# Nanobody design review: the interface with YgiN

## The starting design and its site

The starting design was a 126-residue nanobody set against a helical region and a neighbouring strand of YgiN, a bacterial quinol monooxygenase. All structures and binding outcomes here are computed predictions, with no experimental measurements behind them.

Target sequence: MLIVTGTIELDEDSVAPAREAARVMMEETRREDGCLTYEFAQVIGTETRFRIYEEWRDRAALEAHFATPHMATFRAALAGLNVVSRRLVTISDGRIEPL

Starting nanobody: QVQLVESGGGLVQAGDSLRLSCAASGRTLSGYDVAWFRQAPGKEREFVAAIVWSSGFTYYADSVRGRFTISKDNAKNTVNLRMNSLKSEDTAIYYCAAVNPTRTYSLRKAKDYDYWGQGTQVTVSS

Modelled complex:
């Protein structure tokens, strides 16, 4: 299982269109075989900072995700927007246990 | 650790197209975010475009959006910048830069990028 997680920050004018693009992206991505979790969340206390949290069955599922039509649409949407900062990483070899 | 070399600059006329290439050696660009910056005489380096190698997301400065396209070539370990509809204000030295994105960084700020090429001159005459 792979975790993909991080943050992005947008300029103010990019927030509304980014939220709409992300809503569509989340709907389509959750239908993919091998997508376990897919969340794009606005950080409490901010307007422009977003947390990304994804869980994928394996790396093959993540790579298939990159080739989907909805990913191409999302790339095109974000290319028109002003992303200010980012950090996005994969975490592998994690053991999931009850807290 | 990664070494970057830009090529493809030159003298062109307003309205022309030009393609810049950034070749990497020492390490693959896989896992890096790669950007083009430019610097006109007497000005600060300014962001032009960036690509996230892993996912293929691209980002552009407002001044070049719709005219410039950043892309990658996995087999050649290169990042390219296709510049269409060039204007005199695009005249600058163009730099390729890379950062390992395991930390938060400002995508549009030159100071946050770790590796730099020597630059290639683009001159657009009107």
């Amino acid at each position: 299982m792979l975790i993909v997680t991080g943050t992005i920050e947008l300029d103010e004018d990019s927030v509304a269109p980014a939220r709409e693009a992300a809503r569509v992206m989340m709907e389509e991505t959750r239908r993919e075989d091998g997508c376990l979790t897919y969340e794009f969340a606005q950080v409490i206390g901010t307007e422009t900072r977003f947390r990304i949290y994804e869980e994928w069955r394996d790396r093959a599922a993540l790579e298939a995700h990159f080739a989907t039509p909805h990913m191409a649409t999302f790339r095109a949407a974000l290319a028109g927007l002003n992303v200010v900062s980012r950090r996005l990483v994969t975490i592998s070899d994690g053991r999931i246990e009850p807290l | 650790q990664v070494q970057l070399v830009e090529s493809g600059g030159g003298l062109v006329q307003a309205g022309d197209s030009l393609r810049l290439s950034c070749a990497a050696s020492g390490r693959t660009l896989s896992g890096y975010d790669v950007a083009w910056f430019r610097q006109a005489p007497g000005k600060e380096r300014e962001f032009v475009a960036a690509i996230v190698w892993s996912s293929g997301f691209t980002y552009y400065a407002d001044s070049v959006r719709g005219r410039f396209t950043i892309s990658k070539d996995n087999a050649k370990n290169t990042v390219n910048l296709r510049m269409n509809s060039l204007k005199s204000e695009d005249t600058a030295i163009y730099y390729c830069a890379a950062v390992n994105p395991t930390r938060t960084y400002s995508l549009r700020k030159a100071k946050d990028y770790d590796y730099w090429g020597q630059g290639t001159q683009v001159t657009v005459s009107s």

Residues are numbered sequentially along each chain, not by an antibody scheme.

The binder's CDR3 ran along the strand, where its Thr102, Tyr105 and Leu107 made backbone hydrogen bonds with target Arg87, Arg86 and Val84, respectively. Binder Arg108 reached target Asn82 and Val83. Target Arg86 also formed a salt bridge with Asp33 of CDR1 and lay against Val52 of CDR2. Further along CDR2, Ser55 and Phe57 met the helical region, while framework Arg65 reached target residues Ala79 to Asn82.

Each trial altered the reference, meaning the best design so far, which was initially this one.

## The Asn82 loop and the surroundings of Arg86

Trial 1 made Arg108Tyr in CDR3. The arginine had rested against target Asn82, hydrogen bonding to it and to the backbone of Val83. For this binder, the substitution was predicted to hinder binding severely. The variant could not be placed reliably on the target. A rigid aromatic ring probably could not reproduce the reach and hydrogen bonding of arginine.

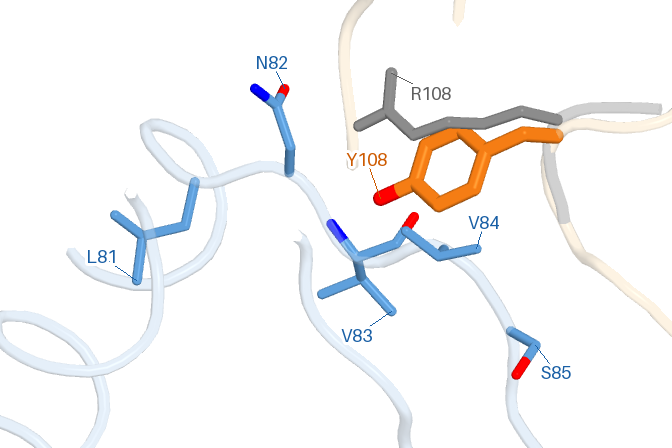
Arg108Tyr, laid onto the earlier design's pose near target Asn82 and Val83, with the old side chain gray, the new one orange and target residues blue. Each close-up shows one of several predicted models, with close polar atoms joined by dashes; the description keeps to bonds found in a majority of the models.

Trial 2 combined Tyr59Trp in CDR2 with Tyr105Phe in CDR3. Tyr59 had touched target Val83, while Tyr105 had lain against target Arg86 and paired with its backbone. Against the reference, modelled binding was far weaker. No dependable bound structure emerged, so the cause could have been the larger ring at 59, the missing hydroxyl at 105, or both.

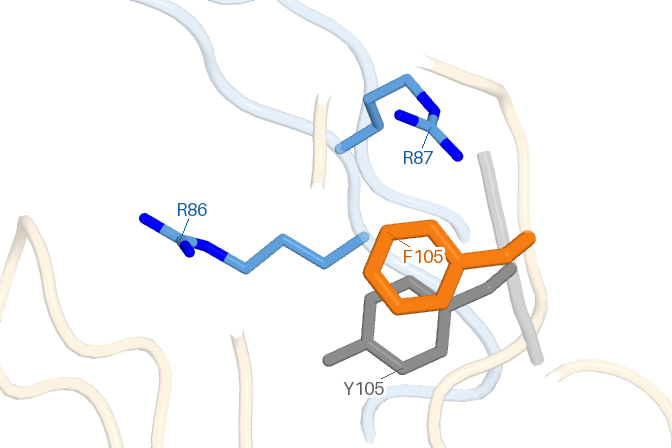
Tyr105Phe beside target Arg86 and Arg87.

Trial 3 paired Val52Leu with Tyr105Phe, changing two side chains that flanked target Arg86. The variant was expected to be a weaker binder than the reference. Both new residues kept the old contacts, although framework Tyr60 parted from target Ala79. The contacts did little to explain the decline, and neither substitution was tested alone.

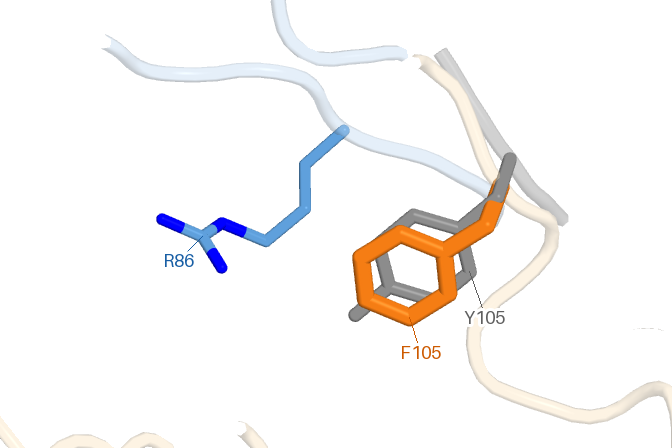
Tyr105Phe next to target Arg86.

## CDR2, the helical face and the charged contacts

Trial 4 made Ser55Leu and Thr58Tyr in CDR2. Ser55 had touched target Phe66 and made a backbone hydrogen bond to Arg75, whereas Thr58 had only grazed target Leu78 and Ala79. The pair was predicted to help binding, and the variant became the reference. Leu55 kept the serine's contacts and added target Leu88, Tyr58 settled against target Arg75 and Ala79, and binder Tyr60 lost its contact with Ala79. The larger side chains plausibly covered more target surface, though their contributions could not be separated.

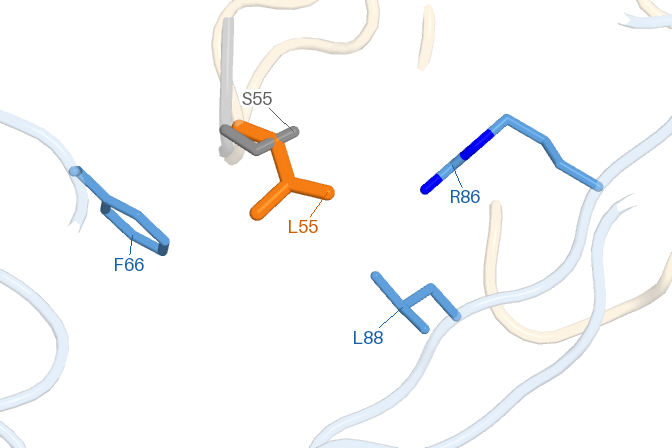
Ser55Leu among target Phe66, Arg86 and Leu88.

Trial 5 made Val52Thr, where the valine had leaned on target Arg86. Computed binding was stronger than that of the reference, and the substitution was carried forward. Thr52 still touched Arg86, and binder Pro101 gained a main-chain hydrogen bond with target Leu88. Threonine has nearly the shape of valine but carries a hydroxyl, which may have suited the charged neighbour better, although no hydrogen bond between them appeared.

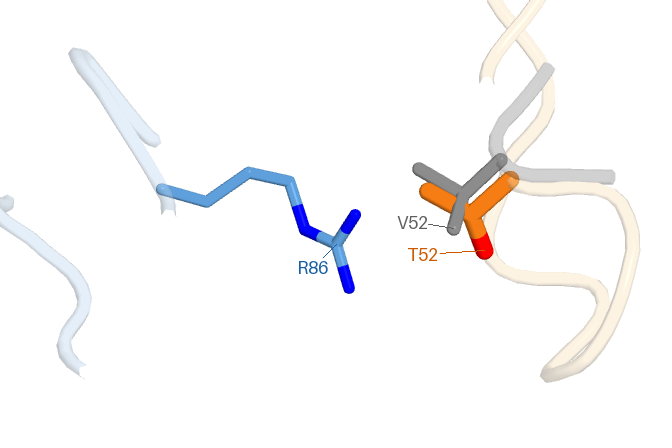
Val52Thr beside target Arg86.

Trial 6 combined Phe57Ile with Arg108Glu. Phe57 had nestled among target Phe74, Arg75 and Leu78, and Arg108 had hydrogen bonded to target Asn82. The variant was predicted to be by far the weaker binder. Ile57 reached only Leu78, and Glu108 found no lasting partner. Binder Gly56 gained a backbone hydrogen bond to target Arg75, but Tyr58 left target Ala79 and Leu107 lost its bond with target Val84. Loosening the helix and loop contacts together probably accounted for the size of the loss.

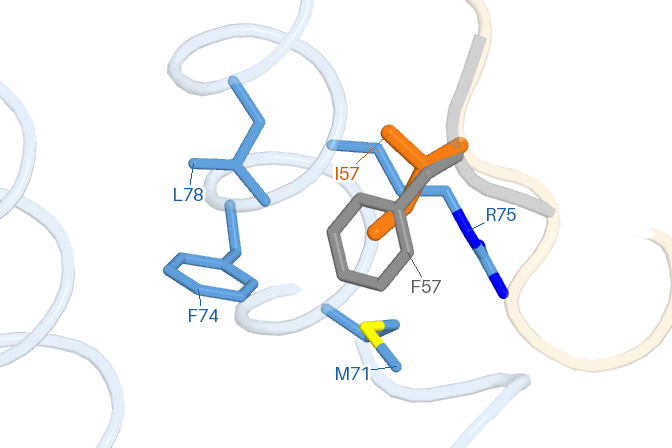
Phe57Ile against target Met71, Phe74, Arg75 and Leu78.

Trial 7 made Asp33Glu and Phe57Trp, enlarging both the salt-bridge partner of target Arg86 and the ring that sat on target Phe74, Arg75 and Leu78. In the prediction, these substitutions greatly hindered binding. No trustworthy placement was found for the variant. Each substitution preserved chemical character while adding size, which suggested that at least one site had little room to spare.

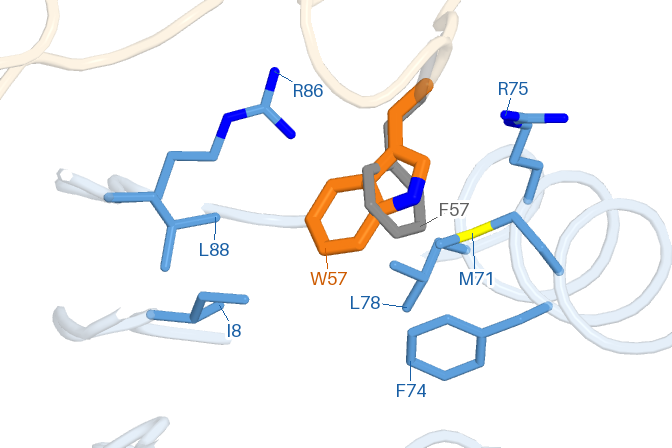
Phe57Trp with surrounding target residues, including Met71, Phe74, Arg75 and Leu78.

## The target strand and its CDR2 flank

Trial 8 joined Thr52Glu to Leu107Tyr. Thr52 had touched target Arg86, and Leu107 had paired with the backbone of target Val84. Relative to the reference, predicted binding was weaker. Glu52 formed a salt bridge with Arg86, while Tyr107 moved to target Val83, touching it and bonding to its backbone. Binder Ser106 now bonded to Val84, but Pro101 and Thr102 lost contacts with target Leu88 and Val89, respectively. The added charge pair apparently did not offset the rearrangement of CDR3.

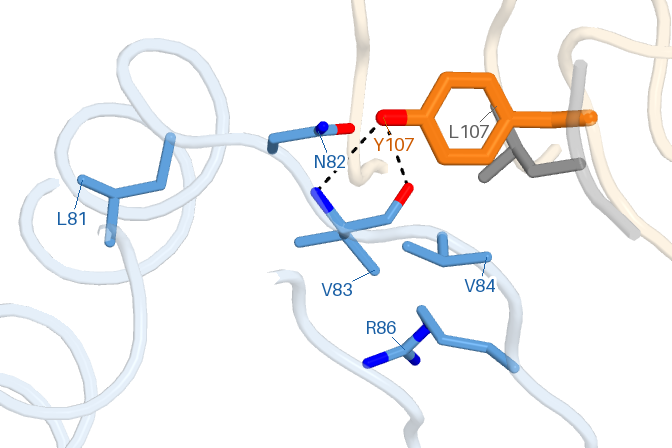
Leu107Tyr near target Val83, Val84 and Arg86.

Trial 9 made Leu55Val and Thr104Phe. Leu55 had contacted target Phe66 and Leu88, with a backbone bond to Arg75, while Thr104 had merely brushed target Thr7, Ser85, Arg86 and Arg87. The variant was expected to bind about as well as the reference, which was retained. Val55 exchanged Leu88 for target Met71, Phe104 pressed against the residues that threonine had brushed, and binder Ser106 hydrogen bonded to target Ser85. The extra contact either added little or was cancelled by the change at 55.

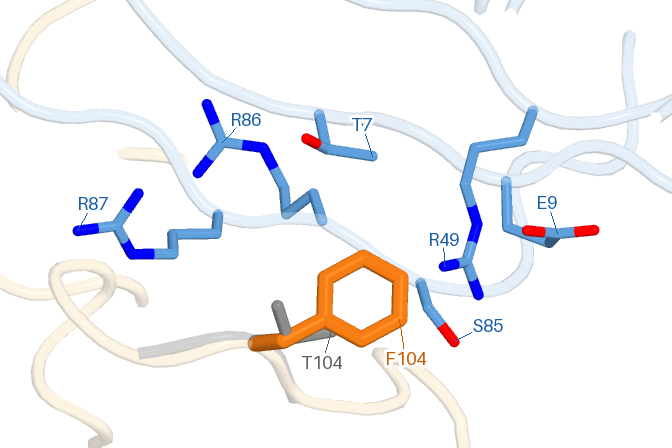
Thr104Phe over target Thr7, Ser85, Arg86 and Arg87.

Trial 10 combined the reversion Leu55Ser with Thr102Asp. Leu55 had the contacts just described, and Thr102 had touched target Val89 and made a backbone hydrogen bond to Arg87. Together the substitutions were predicted to help binding, and both entered the reference. Both positions kept their backbone bonds but gave up their contacts with target Leu88 and Val89. Binder Gly56 gained a backbone bond to target Arg75, and Phe57 regained a contact with target Met71 that it had made at the start. Aspartate may have complemented the nearby target arginines, or serine may have let CDR2 settle more closely.

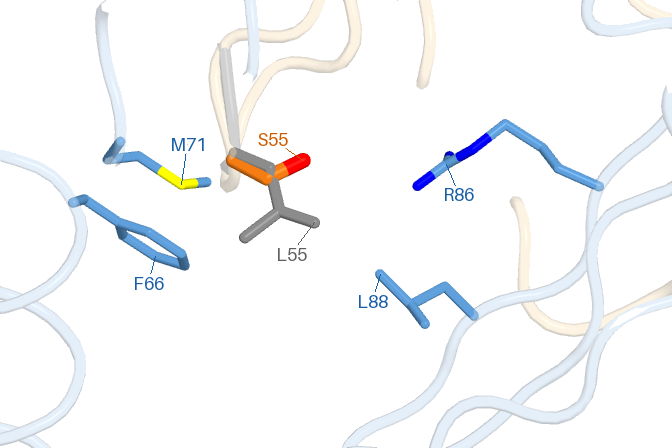
Leu55Ser near target Phe66, Met71 and Leu88.

Trial 11 made Asp33Gly and Leu107Phe. Asp33 had formed the salt bridge with target Arg86, and Leu107 the main-chain bond with target Val84. Against the new reference, computed binding was much weaker. Gly33 made no stable contact, Phe107 shifted onto target Val83, binder Ser106 took over bonding to Val84, and Pro101 lost its bond with target Leu88. CDR3 thus rearranged much as it had with tyrosine at 107, and the missing salt bridge probably deepened the loss.

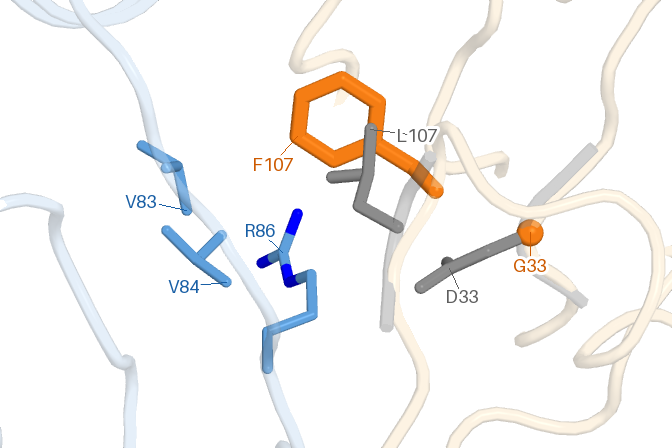
Leu107Phe and Asp33Gly with target Val83, Val84 and Arg86.

Trial 12 paired Asp102Thr with Thr104Phe. Asp102 had made a backbone bond to target Arg87, and Thr104 had only skimmed target Thr7 and Ser85 to Arg87. The variant was modelled as the weaker binder. Thr102 kept the bond and recovered target Val89, while Phe104 covered the skimmed residues and target Arg49, so lost contacts offered no explanation. Together with trials 9 and 10, the result suggested a benefit from negative charge at 102, although no variant isolated it.

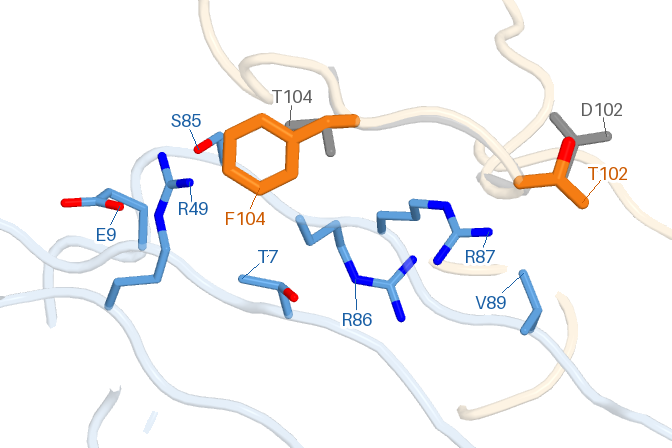
Thr104Phe and Asp102Thr near target Thr7, Arg49, Arg87 and Val89.

## Across the interface, from helix to strand

Trial 13 made Phe57Ser and Thr104Gln. Phe57 had sat among target Met71, Phe74, Arg75 and Leu78, while Thr104 had made only glancing contact with the strands. For this binder, the pair was expected to hinder binding. Ser57 scarcely reached the helix, and Gly56 lost its bond to target Arg75, though binder Ser54 picked up target Phe66. Gln104 hydrogen bonded to target Ser85 and the backbone of Thr7, and lay along Arg86 and Arg87. These gains probably fell short of replacing the phenyl ring.

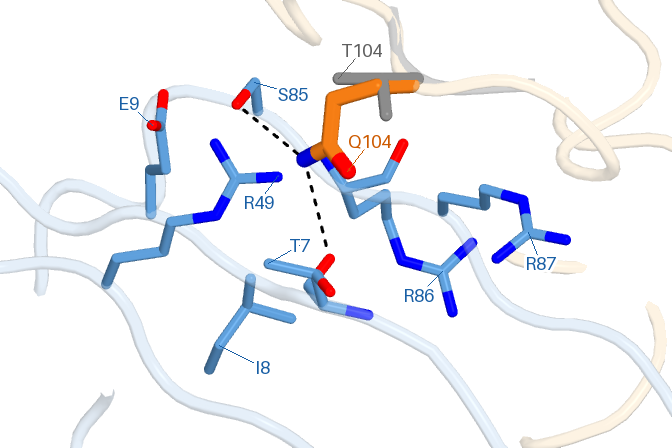
Thr104Gln beside target Thr7, Ser85, Arg86 and Arg87.

Trial 14 combined Gly56Asn with Arg108Glu. Gly56 had made a backbone bond to target Arg75, and Arg108 had bonded to target Asn82 and the backbone of Val83. Predicted binding fell far below that of the reference. Asn56 kept its bond and also rested on Arg75, whereas Glu108 again had no steady partner. Position 108 was the likelier cause, since a carboxylate cannot donate hydrogen bonds as arginine does, but replacing the flexible glycine may also have carried a cost.

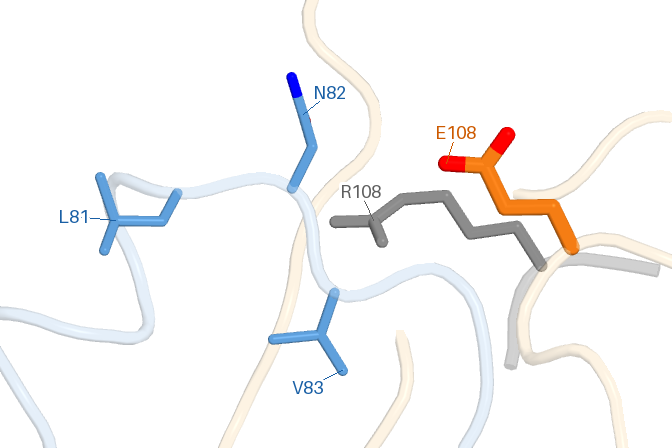
Arg108Glu near target Leu81, Asn82 and Val83.

Trial 15 made Phe57Trp alone, at the patch formed by target Met71, Phe74, Arg75 and Leu78. The variant was predicted to be a much weaker binder than the reference. Trp57 touched the same residues, and binder Arg65 and Leu107 gained contacts with target Gly80 and Val83, respectively, but Pro101 lost its bond with target Leu88. The contacts did not explain so large a drop. The bulkier ring may have fitted poorly and shifted the binder.

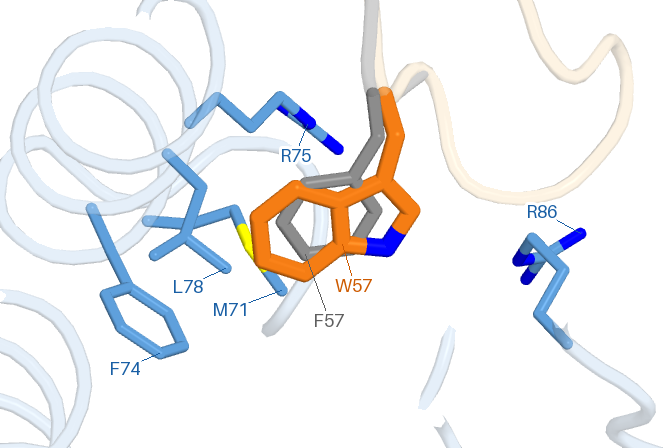
Phe57Trp against target Met71, Phe74, Arg75 and Leu78.

Trial 16 made Tyr105Val, where the tyrosine had lain along target Arg86 and paired with its backbone. The substitution hindered binding in the prediction. Val105 kept the main-chain bond but no longer rested against Arg86. Binder Pro101, Leu107 and Arg108 lost their bonds with target Leu88, Val84 and Asn82, respectively, while Ser106 gained one to Val84. The tyrosine probably both covered the arginine and helped hold CDR3 in line with the strand.

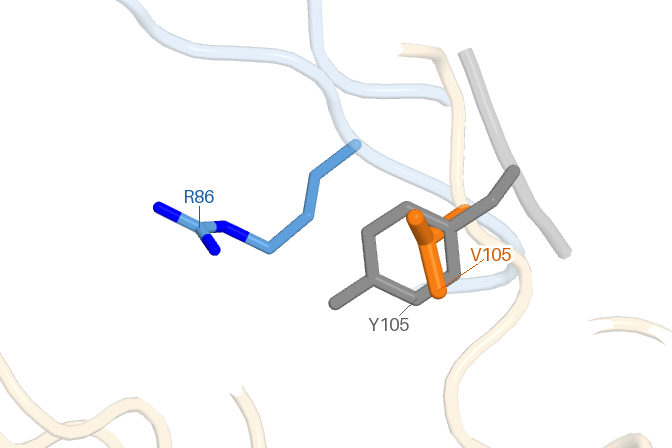
Tyr105Val beside target Arg86.

## The interface as a whole

The best design was that of trial 10, which differed from the start by Val52Thr, Thr58Tyr and Thr102Asp, with position 55 back at serine. It was predicted to bind far better than the starting design, and its interface was modelled with confidence.

Final nanobody: QVQLVESGGGLVQAGDSLRLSCAASGRTLSGYDVAWFRQAPGKEREFVAAITWSSGFYYYADSVRGRFTISKDNAKNTVNLRMNSLKSEDTAIYYCAAVNPDRTYSLRKAKDYDYWGQGTQVTVSS

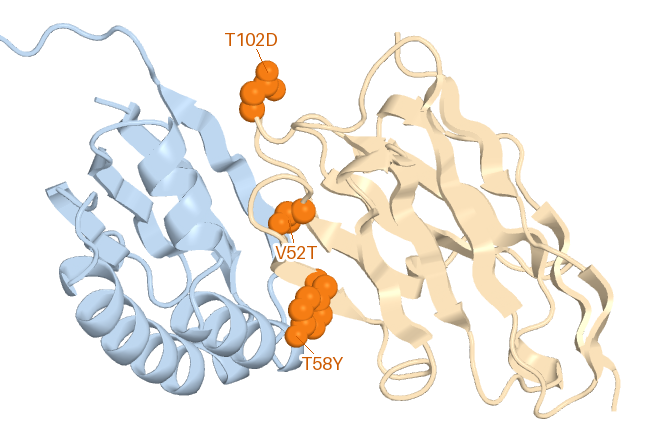
The final complex, with the target pale blue, the binder pale orange and the side chains that differ from the start shown as orange spheres.

The predictions favored a binder that surrounded target Arg86 with a short acid at 33, a small polar threonine at 52 and a tyrosine at 105. They favored phenylalanine at 57 for the hydrophobic helical patch and arginine at 108 for the target's Asn82 loop, with CDR3 backbone bonds running along the strand from target Val84 to Leu88. Tyrosine at 58 and aspartate at 102 also belonged to the favored design, though each arrived with a second substitution. Binder position 55 appeared comparatively tolerant, and extra contact from 104 brought no demonstrated gain.

The predictions weighed directly against tryptophan at 57, valine at 105 and tyrosine at 108. On the less certain evidence of paired substitutions, they also disfavored replacing Asp33, enlarging 52, shrinking 57, putting an aromatic ring at 107 or reversing the charge at 108. Every variant that lost a backbone bond between CDR3 and the target strand was predicted to bind more weakly, whatever contacts it gained elsewhere.